# Side-chain swaps in a minibinder against a Ruminococcus DUF1934 protein

Target, a DUF1934 domain-containing protein from Ruminococcus sp.: MKENVIIRMFSVQYENGEKTESELLTEGFFRKKGNLVNISYSDTEATGFEGSETSVTVRKDEYASIIRKGTSNSNLILERDKKHHCYYSTPFGGMNIGIFTHAIRNELTDDGGTLYMKYTVDINSAFVSDNEIELTITPKI

Starting binder, 72 residues: PSPEEVERLAEELKEEFAPYRRLFSDEFFDELARFLAEDALENGDLEGAKRKMFAIVKIVAFFSGQTPPPPQ

Folding the sequences together gives this model.
Amino acid sequence: MKENVIIRMFSVQYENGEKTESELLTEGFFRKKGNLVNISYSDTEATGFEGSETSVTVRKDEYASIIRKGTSNSNLILERDKKHHCYYSTPFGGMNIGIFTHAIRNELTDDGGTLYMKYTVDINSAFVSDNEIELTITPKI
Amino acid sequence: PSPEEVERLAEELKEEFAPYRRLFSDEFFDELARFLAEDALENGDLEGAKRKMFAIVKIVAFFSGQTPPPPQ
């Protein structure tokens, strides 16, 4: 199976009145079946997670997951108007990452489009940042 | 290790890892630096403590949708 889309991931982090932007442009796979969308790409040195594969799953405006597997394994679960936790045991104590999702706007069609997600991150209930991710999916020519 | 040694090394770690500070709450970043300073002094292995810090940086960068910078 060969890549059929260009994926642009644009991320913004807001904290302490500061804004930090990050952008990734890569080739990948896009499939839409009913209300379920699957997007995937191989991580590279440019993503900072070389040796991994990233998969995005979206259902309507309700739920999204961003899952990285391989040399790095992480699950970002975004459920509209709800909070999810991911727990890490470290030698220094527990790190409980909280993700509260404010919005998911899914404007993906069979021809691609955009997916927007807005969420707040905390660590052990202490605020880190407000975050936005916009995926733009364009068919390869 | 003495409290003074831990404090000095923790400040050095916070300066070195300042580019990643935005990925953490301020309290967690300060606590992490202190714990890693103690770890480095107890084990005699500063590079091991830095590797542990970069591993945590990669985790928090993922959740913020950010590309982790390469280690210095």

The site was largely β-strand. The binder's second and third helices covered a hydrophobic surface including the target's Tyr88, Phe92, Met95 and Ile97, while its first helix and tail met a polar edge around the target's Ser11 and Gln13. All structures and binding effects here came from a prediction model, not an experiment.

Each variant was compared with the template, the best design up to that point, initially the starting binder. Swapped residues belong to the binder, and their contact partners to the target.

## Phenylalanine 28 to valine, isoleucine 59 to valine

Phe28, in helix 2, lay against Met95 and Ile123; Ile59, in helix 3, against Tyr88 and Met95. The variant was predicted to bind far more loosely, with no reliable placement. Shortening both probably left Met95 poorly covered.

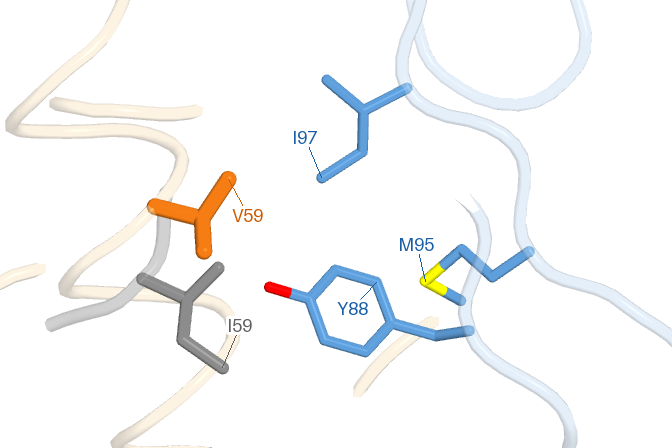
Isoleucine 59 to valine near Tyr88 and Met95, with the old side chain gray, the new orange and target residues blue. Here and below, any dashes link polar atoms that lie close in one sampled model; a bond that most other predictions lack is treated as absent in the text.

## Leucine 23 to alanine, phenylalanine 62 to leucine

Leu23, in helix 1, grazed Gln13, Ile123 and Val128. Phe62, in helix 3, nestled among Ile66, Arg68 and Ser74 through Leu76. The modelled interface became much weaker and the pose uncertain. Leucine may not replace a flat ring in that niche.

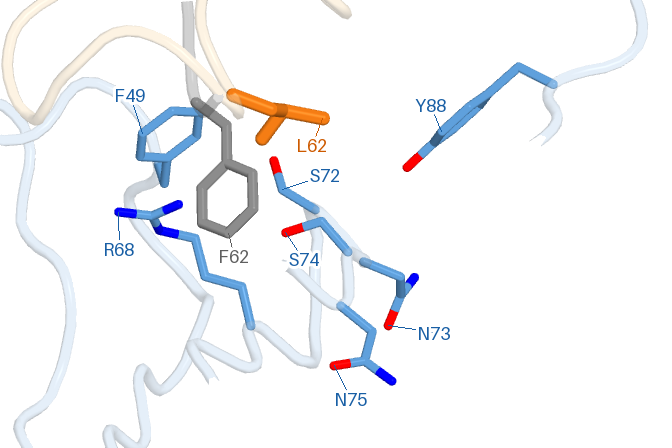
Phenylalanine 62 to leucine beside Arg68, Ser74 and Asn75.

## Phenylalanine 28 to leucine, phenylalanine 62 to aspartate

These rings met Met95 and Ile66, respectively, among other residues. The model suggested greatly diminished binding and found no convincing pose. Burying aspartate's charge near Ile66 and Leu76 would plausibly be costly.

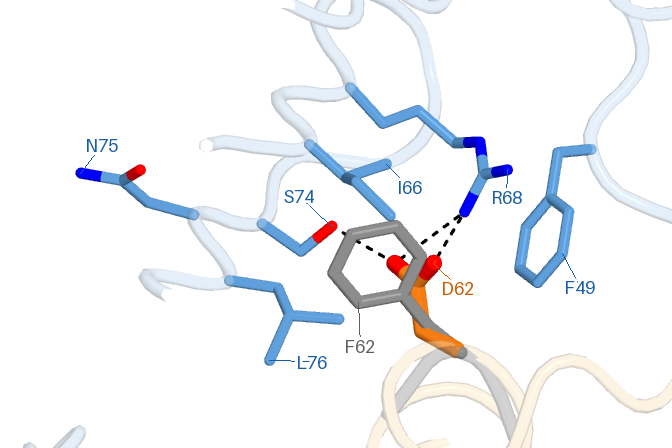
Phenylalanine 62 to aspartate among Ile66, Arg68 and Leu76.

## Phenylalanine 28 to proline, lysine 58 to arginine

Phe28 covered Met95 and Ile123, and Lys58, in helix 3, leaned on Phe49. A large affinity loss was predicted, without a settled complex. Arginine keeps the charge, so suspicion fell more on losing the ring.

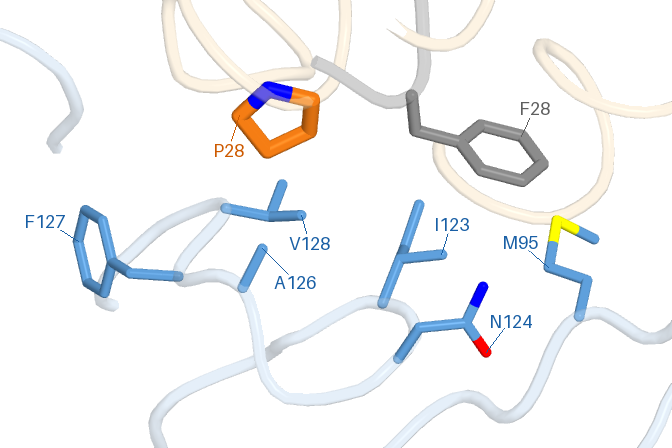
Phenylalanine 28 to proline near Met95 and Ile123.

## Leucine 36 to methionine, serine 64 to alanine

Leu36, in helix 2, brushed Phe92; Ser64, ending helix 3, hydrogen-bonded to Gln13. Against the template, computed binding was far weaker, with no dependable pose. Removing the hydroxyl may have loosened the polar edge.

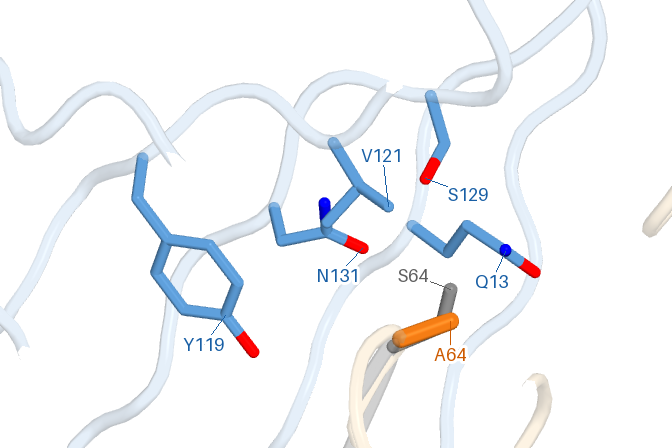
Serine 64 to alanine beside Gln13, Ser129 and Asn131.

## Leucine 36 to phenylalanine, glycine 65 to valine

Leu36 only skimmed Phe92, whereas Gly65, just past helix 3, made a backbone hydrogen bond to Ser11. The prediction was sharply weakened binding and an unresolved pose. Branched valine may not fit a turn made with glycine.

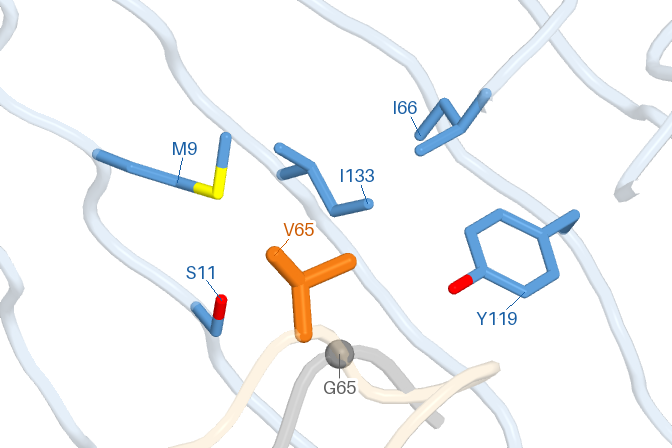
Glycine 65 to valine near Met9 and Ser11.

## Leucine 23 to lysine, phenylalanine 28 to tyrosine

Leu23 lay loosely by Ile123, which Phe28 contacted directly. This variant was predicted to be much looser and could not be placed reliably. Both swaps brought polar groups toward hydrophobic surface, a possible cause.

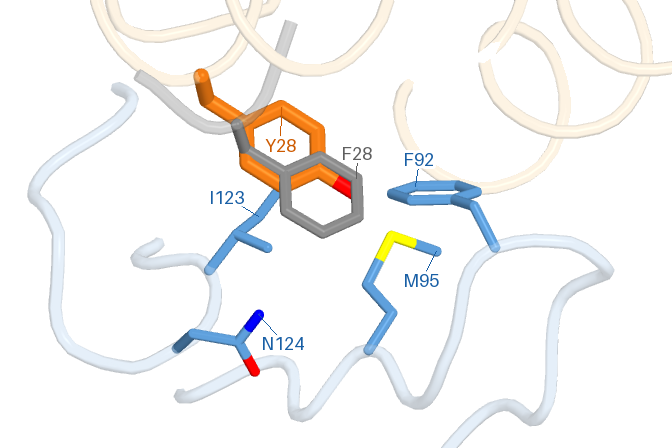
Phenylalanine 28 to tyrosine near Phe92, Met95 and Ile123.

## Isoleucine 59 to phenylalanine, phenylalanine 63 to tyrosine

Ile59 touched Tyr88 and Met95. Phe63, also in helix 3, reached a pocket including Leu76, Tyr88, Ile97 and Ile99. The computed interface weakened greatly, leaving no trustworthy pose. Two larger side chains probably crowded Tyr88.

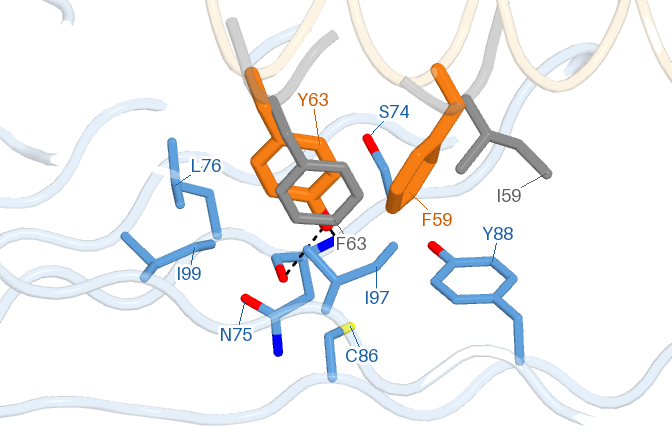
Isoleucine 59 to phenylalanine and phenylalanine 63 to tyrosine near Tyr88 and Ile97.

## Isoleucine 59 to valine, glutamine 66 to methionine

Ile59 rested on Tyr88 and Met95, while Gln66, in the tail, skirted Ser11, Gln13 and Thr20. The model indicated far poorer binding and no clear pose. This second setback involving Val59 hinted that isoleucine's extra carbon mattered.

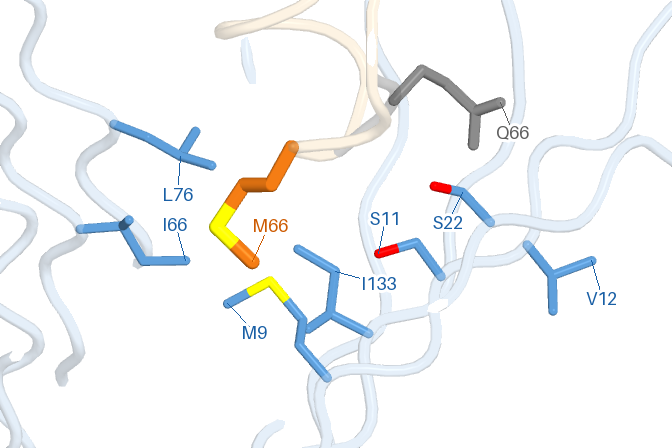
Glutamine 66 to methionine, overlaid on the template's pose near Ser11, Val12 and Ser22.

## Arginine 22 to valine, glutamine 66 to leucine

Arg22, in helix 1, hydrogen-bonded to Gln13 and lay along Glu15 and Thr20; Gln66 lightly touched the same edge. Predicted affinity fell steeply, with no credible placement. Neither replacement side chain can hydrogen-bond, which probably suited this edge poorly.

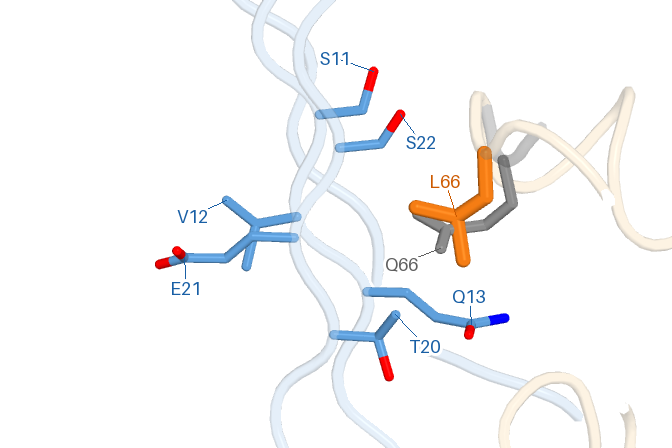
Glutamine 66 to leucine beside Ser11, Gln13 and Thr20.

## Phenylalanine 35 to tyrosine, leucine 36 to methionine

In helix 2, Phe35 pressed against Phe92 and Leu36 grazed it. Modelled binding was stronger, and this became the template.

Tyr35 contacted Pro91 as well as Phe92, while Met36 made no persistent contact. The binder's Lys58 gained a hydrogen bond to the Gly48 backbone, and its Pro68 left Phe49. Broader coverage of the target's loop may have helped, though neither swap was isolated. Met36 being tolerated pointed toward Ala64 in their earlier pairing.

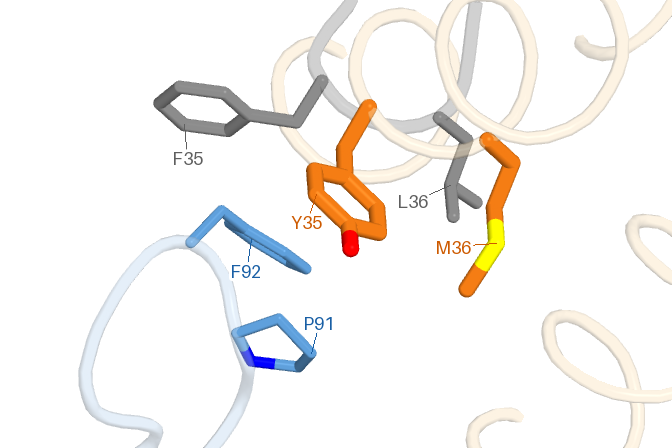
Phenylalanine 35 to tyrosine and leucine 36 to methionine beside Pro91 and Phe92.

## Leucine 23 to phenylalanine, valine 60 to alanine

Leu23 had only glancing contacts, and Val60, in helix 3, touched Met95. Predicted binding improved, and both swaps were carried forward.

Phe23 settled against Gln13, and Ala60 lost steady contact. The binder's Phe24 reached Ile123, its Gln66 hydrogen-bonded to Ser11, and its Thr67 to the Thr47 backbone. Together the swaps may have let the binder sit more snugly.

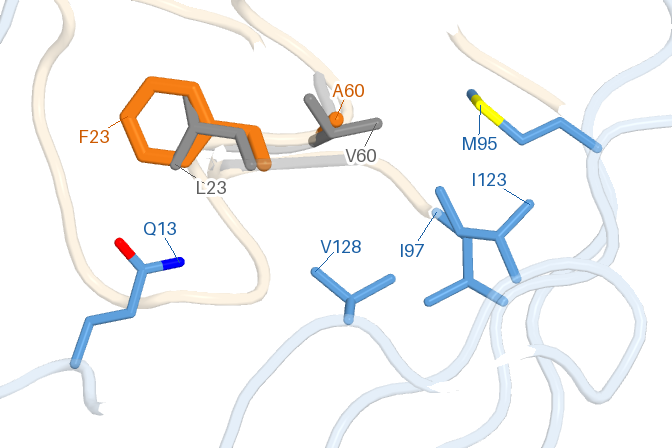
Leucine 23 to phenylalanine and valine 60 to alanine near Gln13 and Met95.

## Phenylalanine 23 to tyrosine, lysine 58 to alanine

Phe23 rested on Gln13, and Lys58 on Phe49. The variant was expected to bind far more loosely and had no firm pose. Alanine cannot span the distance lysine did, though the added hydroxyl could also have interfered.

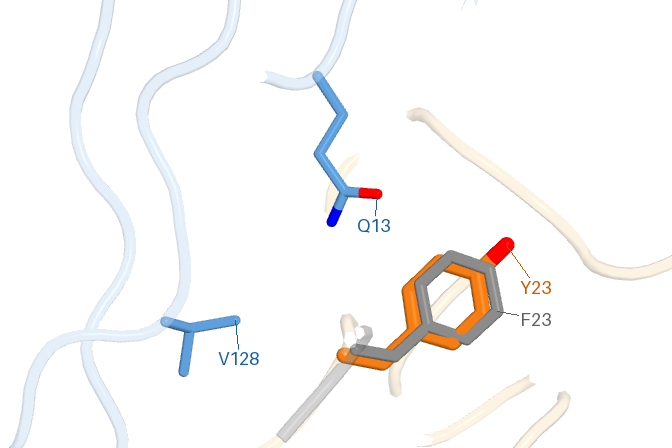
Phenylalanine 23 to tyrosine, overlaid on the template's pose near Gln13 and Val128.

## Arginine 22 to glutamine, glutamine 66 to methionine

Arg22 hydrogen-bonded to Gln13, and Gln66 to Ser11. The modelled interface was about as strong as before, so the template stayed.

Gln22 kept the backbone bond to Gln13 and exchanged the other for one to Thr20. Met66 lay along Ser11 through Gln13 and Thr20 through Ser22, and the binder's Ser64 gained a bond to Asn131. New contacts apparently offset those lost.

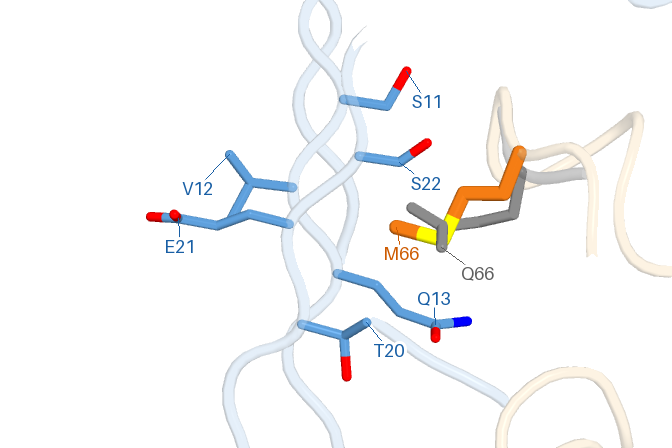
Glutamine 66 to methionine beside Ser11, Gln13 and Thr20.

## Arginine 22 to leucine, phenylalanine 23 to isoleucine

Both original residues contacted Gln13, Arg22 through hydrogen bonds too. The model predicted much diminished binding, with no secure pose. Like valine, leucine at 22 lacks the polar tip that arginine and glutamine share, a plausible reason.

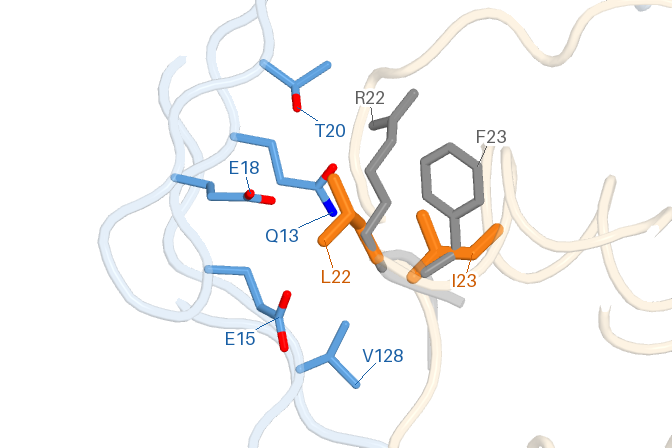
Arginine 22 to leucine and phenylalanine 23 to isoleucine near Gln13, Glu15 and Thr20.

## Tyrosine 35 to proline, phenylalanine 63 to alanine

Tyr35 covered Pro91 and Phe92. Phe63 filled the pocket by Tyr88 and Ile97, its backbone bonded to Tyr119. An affinity gain was predicted, making this the new template.

Pro35 retained Phe92; Ala63 retained only Ile97 and the backbone bond. The binder's Phe24 gained Met95, and its Phe28 shifted from Phe92 toward Gly93 and Gly94, while its Arg22 and Phe23 stopped packing against Gln13. Removing bulk perhaps allowed reseating, but the contacts do not fully explain the gain.

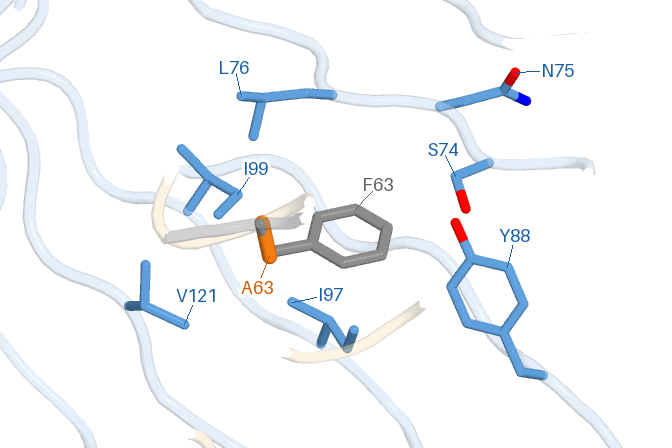
Phenylalanine 63 to alanine near Leu76, Tyr88 and Ile97.

## Phenylalanine 23 to tryptophan, phenylalanine 62 to methionine

Phe23 now merely brushed Gln13, Ile123 and Val128; Phe62 contacted Ile66, Arg68, Ser74 and Asn75. Computed binding was weaker than the template's.

Trp23 remained peripheral. Met62 kept only Ser74 and picked up Phe49, and the binder's Arg22 lost a hydrogen bond to Gln13 despite new bonds elsewhere. The niche probably preferred a ring.

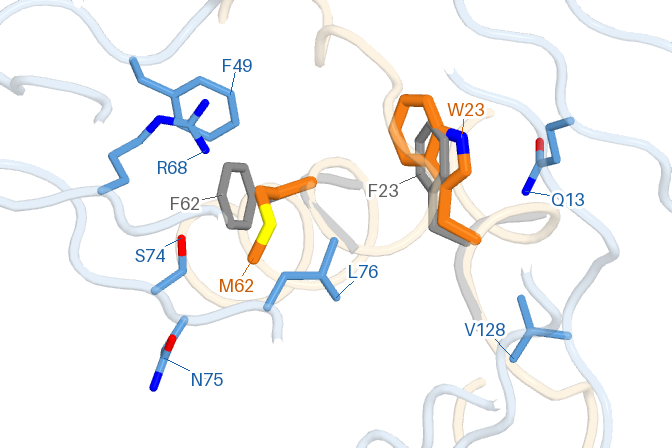
Phenylalanine 23 to tryptophan and phenylalanine 62 to methionine near Gln13, Phe49 and Ser74.

## Phenylalanine 28 to glutamate, serine 64 to alanine

Phe28 spanned Gly93 through Met95 and Ile123; Ser64 hydrogen-bonded to Gln13 and Ser129. Predicted binding weakened.

Glu28 kept Ile123 and bonded to Asn124 but abandoned the rest. Ala64 made only a backbone bond to Asn131, and the binder's Phe24 left Met95. The new bonds apparently did not repay the lost hydrophobic cover and hydroxyl.

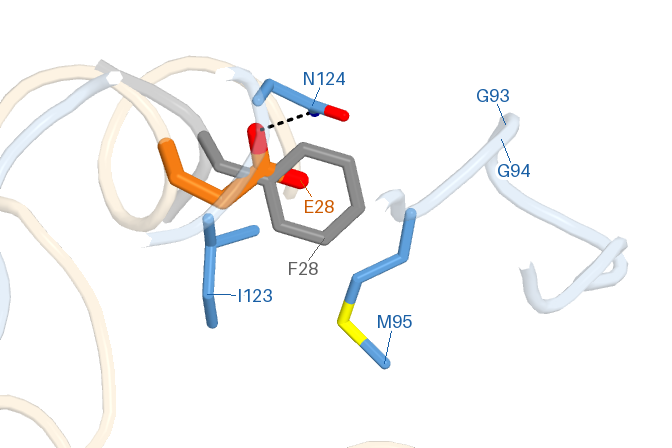
Phenylalanine 28 to glutamate near Met95, Ile123 and Asn124.

## Serine 64 to alanine, glutamine 66 to leucine

Ser64 bonded to Gln13 and Ser129, and Gln66 to Ser11 and the Thr20 backbone. The variant was predicted to be far looser, with no believable pose. Stripping both polar groups probably undid the hydrogen-bond network along this edge.

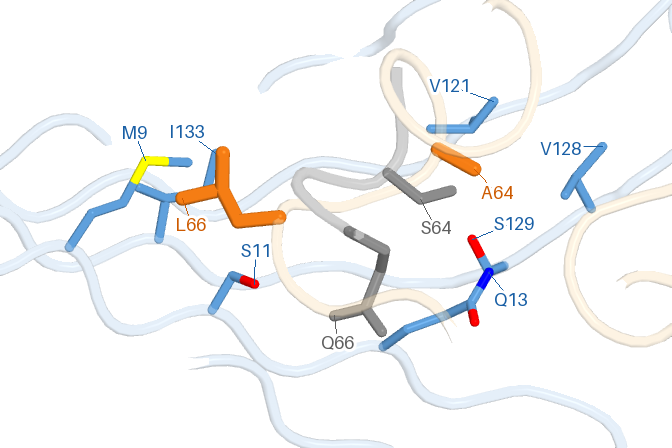
Serine 64 to alanine and glutamine 66 to leucine, overlaid on the template's pose near Ser11, Gln13 and Ser129.

## The resulting design

The best design carried Phe23, Pro35, Met36, Ala60 and Ala63. It was predicted to bind far better than the start, with a confidently modelled interface.

Final sequence: PSPEEVERLAEELKEEFAPYRRFFSDEFFDELARPMAEDALENGDLEGAKRKMFAIVKIAAFASGQTPPPPQ

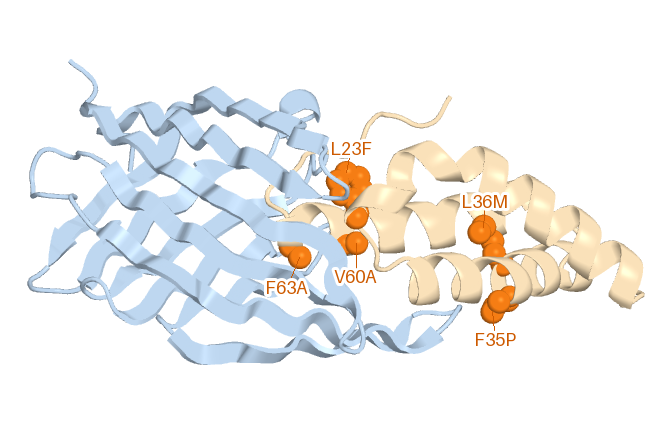
The final complex, with the target pale blue, the binder pale orange and side chains differing from the start as orange spheres.

## What this target wants

Because swaps came in pairs, these preferences are inferences. The predictions favored a hydrophobic center, with binder Phe24, Phe28, Ile56 and Ile59 around the target's Met95, helix 2 against its Phe92, and binder Phe62 beside its Ile66 and Arg68. Every variant replacing binder Phe28, Ile59, Phe62 or Lys58 fared worse. Small residues sufficed at 60 and 63, and position 35 needed no ring of the aromatic kind.

Along the target's Ser11 and Gln13 edge, the predictions favored a long polar side chain at binder position 22, serine at 64, glycine at 65 and glutamine at 66, where methionine was tolerated alongside Gln22. They argued against branched hydrophobic residues at 22, 65 and 66, acidic residues at 28 and 62, and enlarging 59 and 63 together.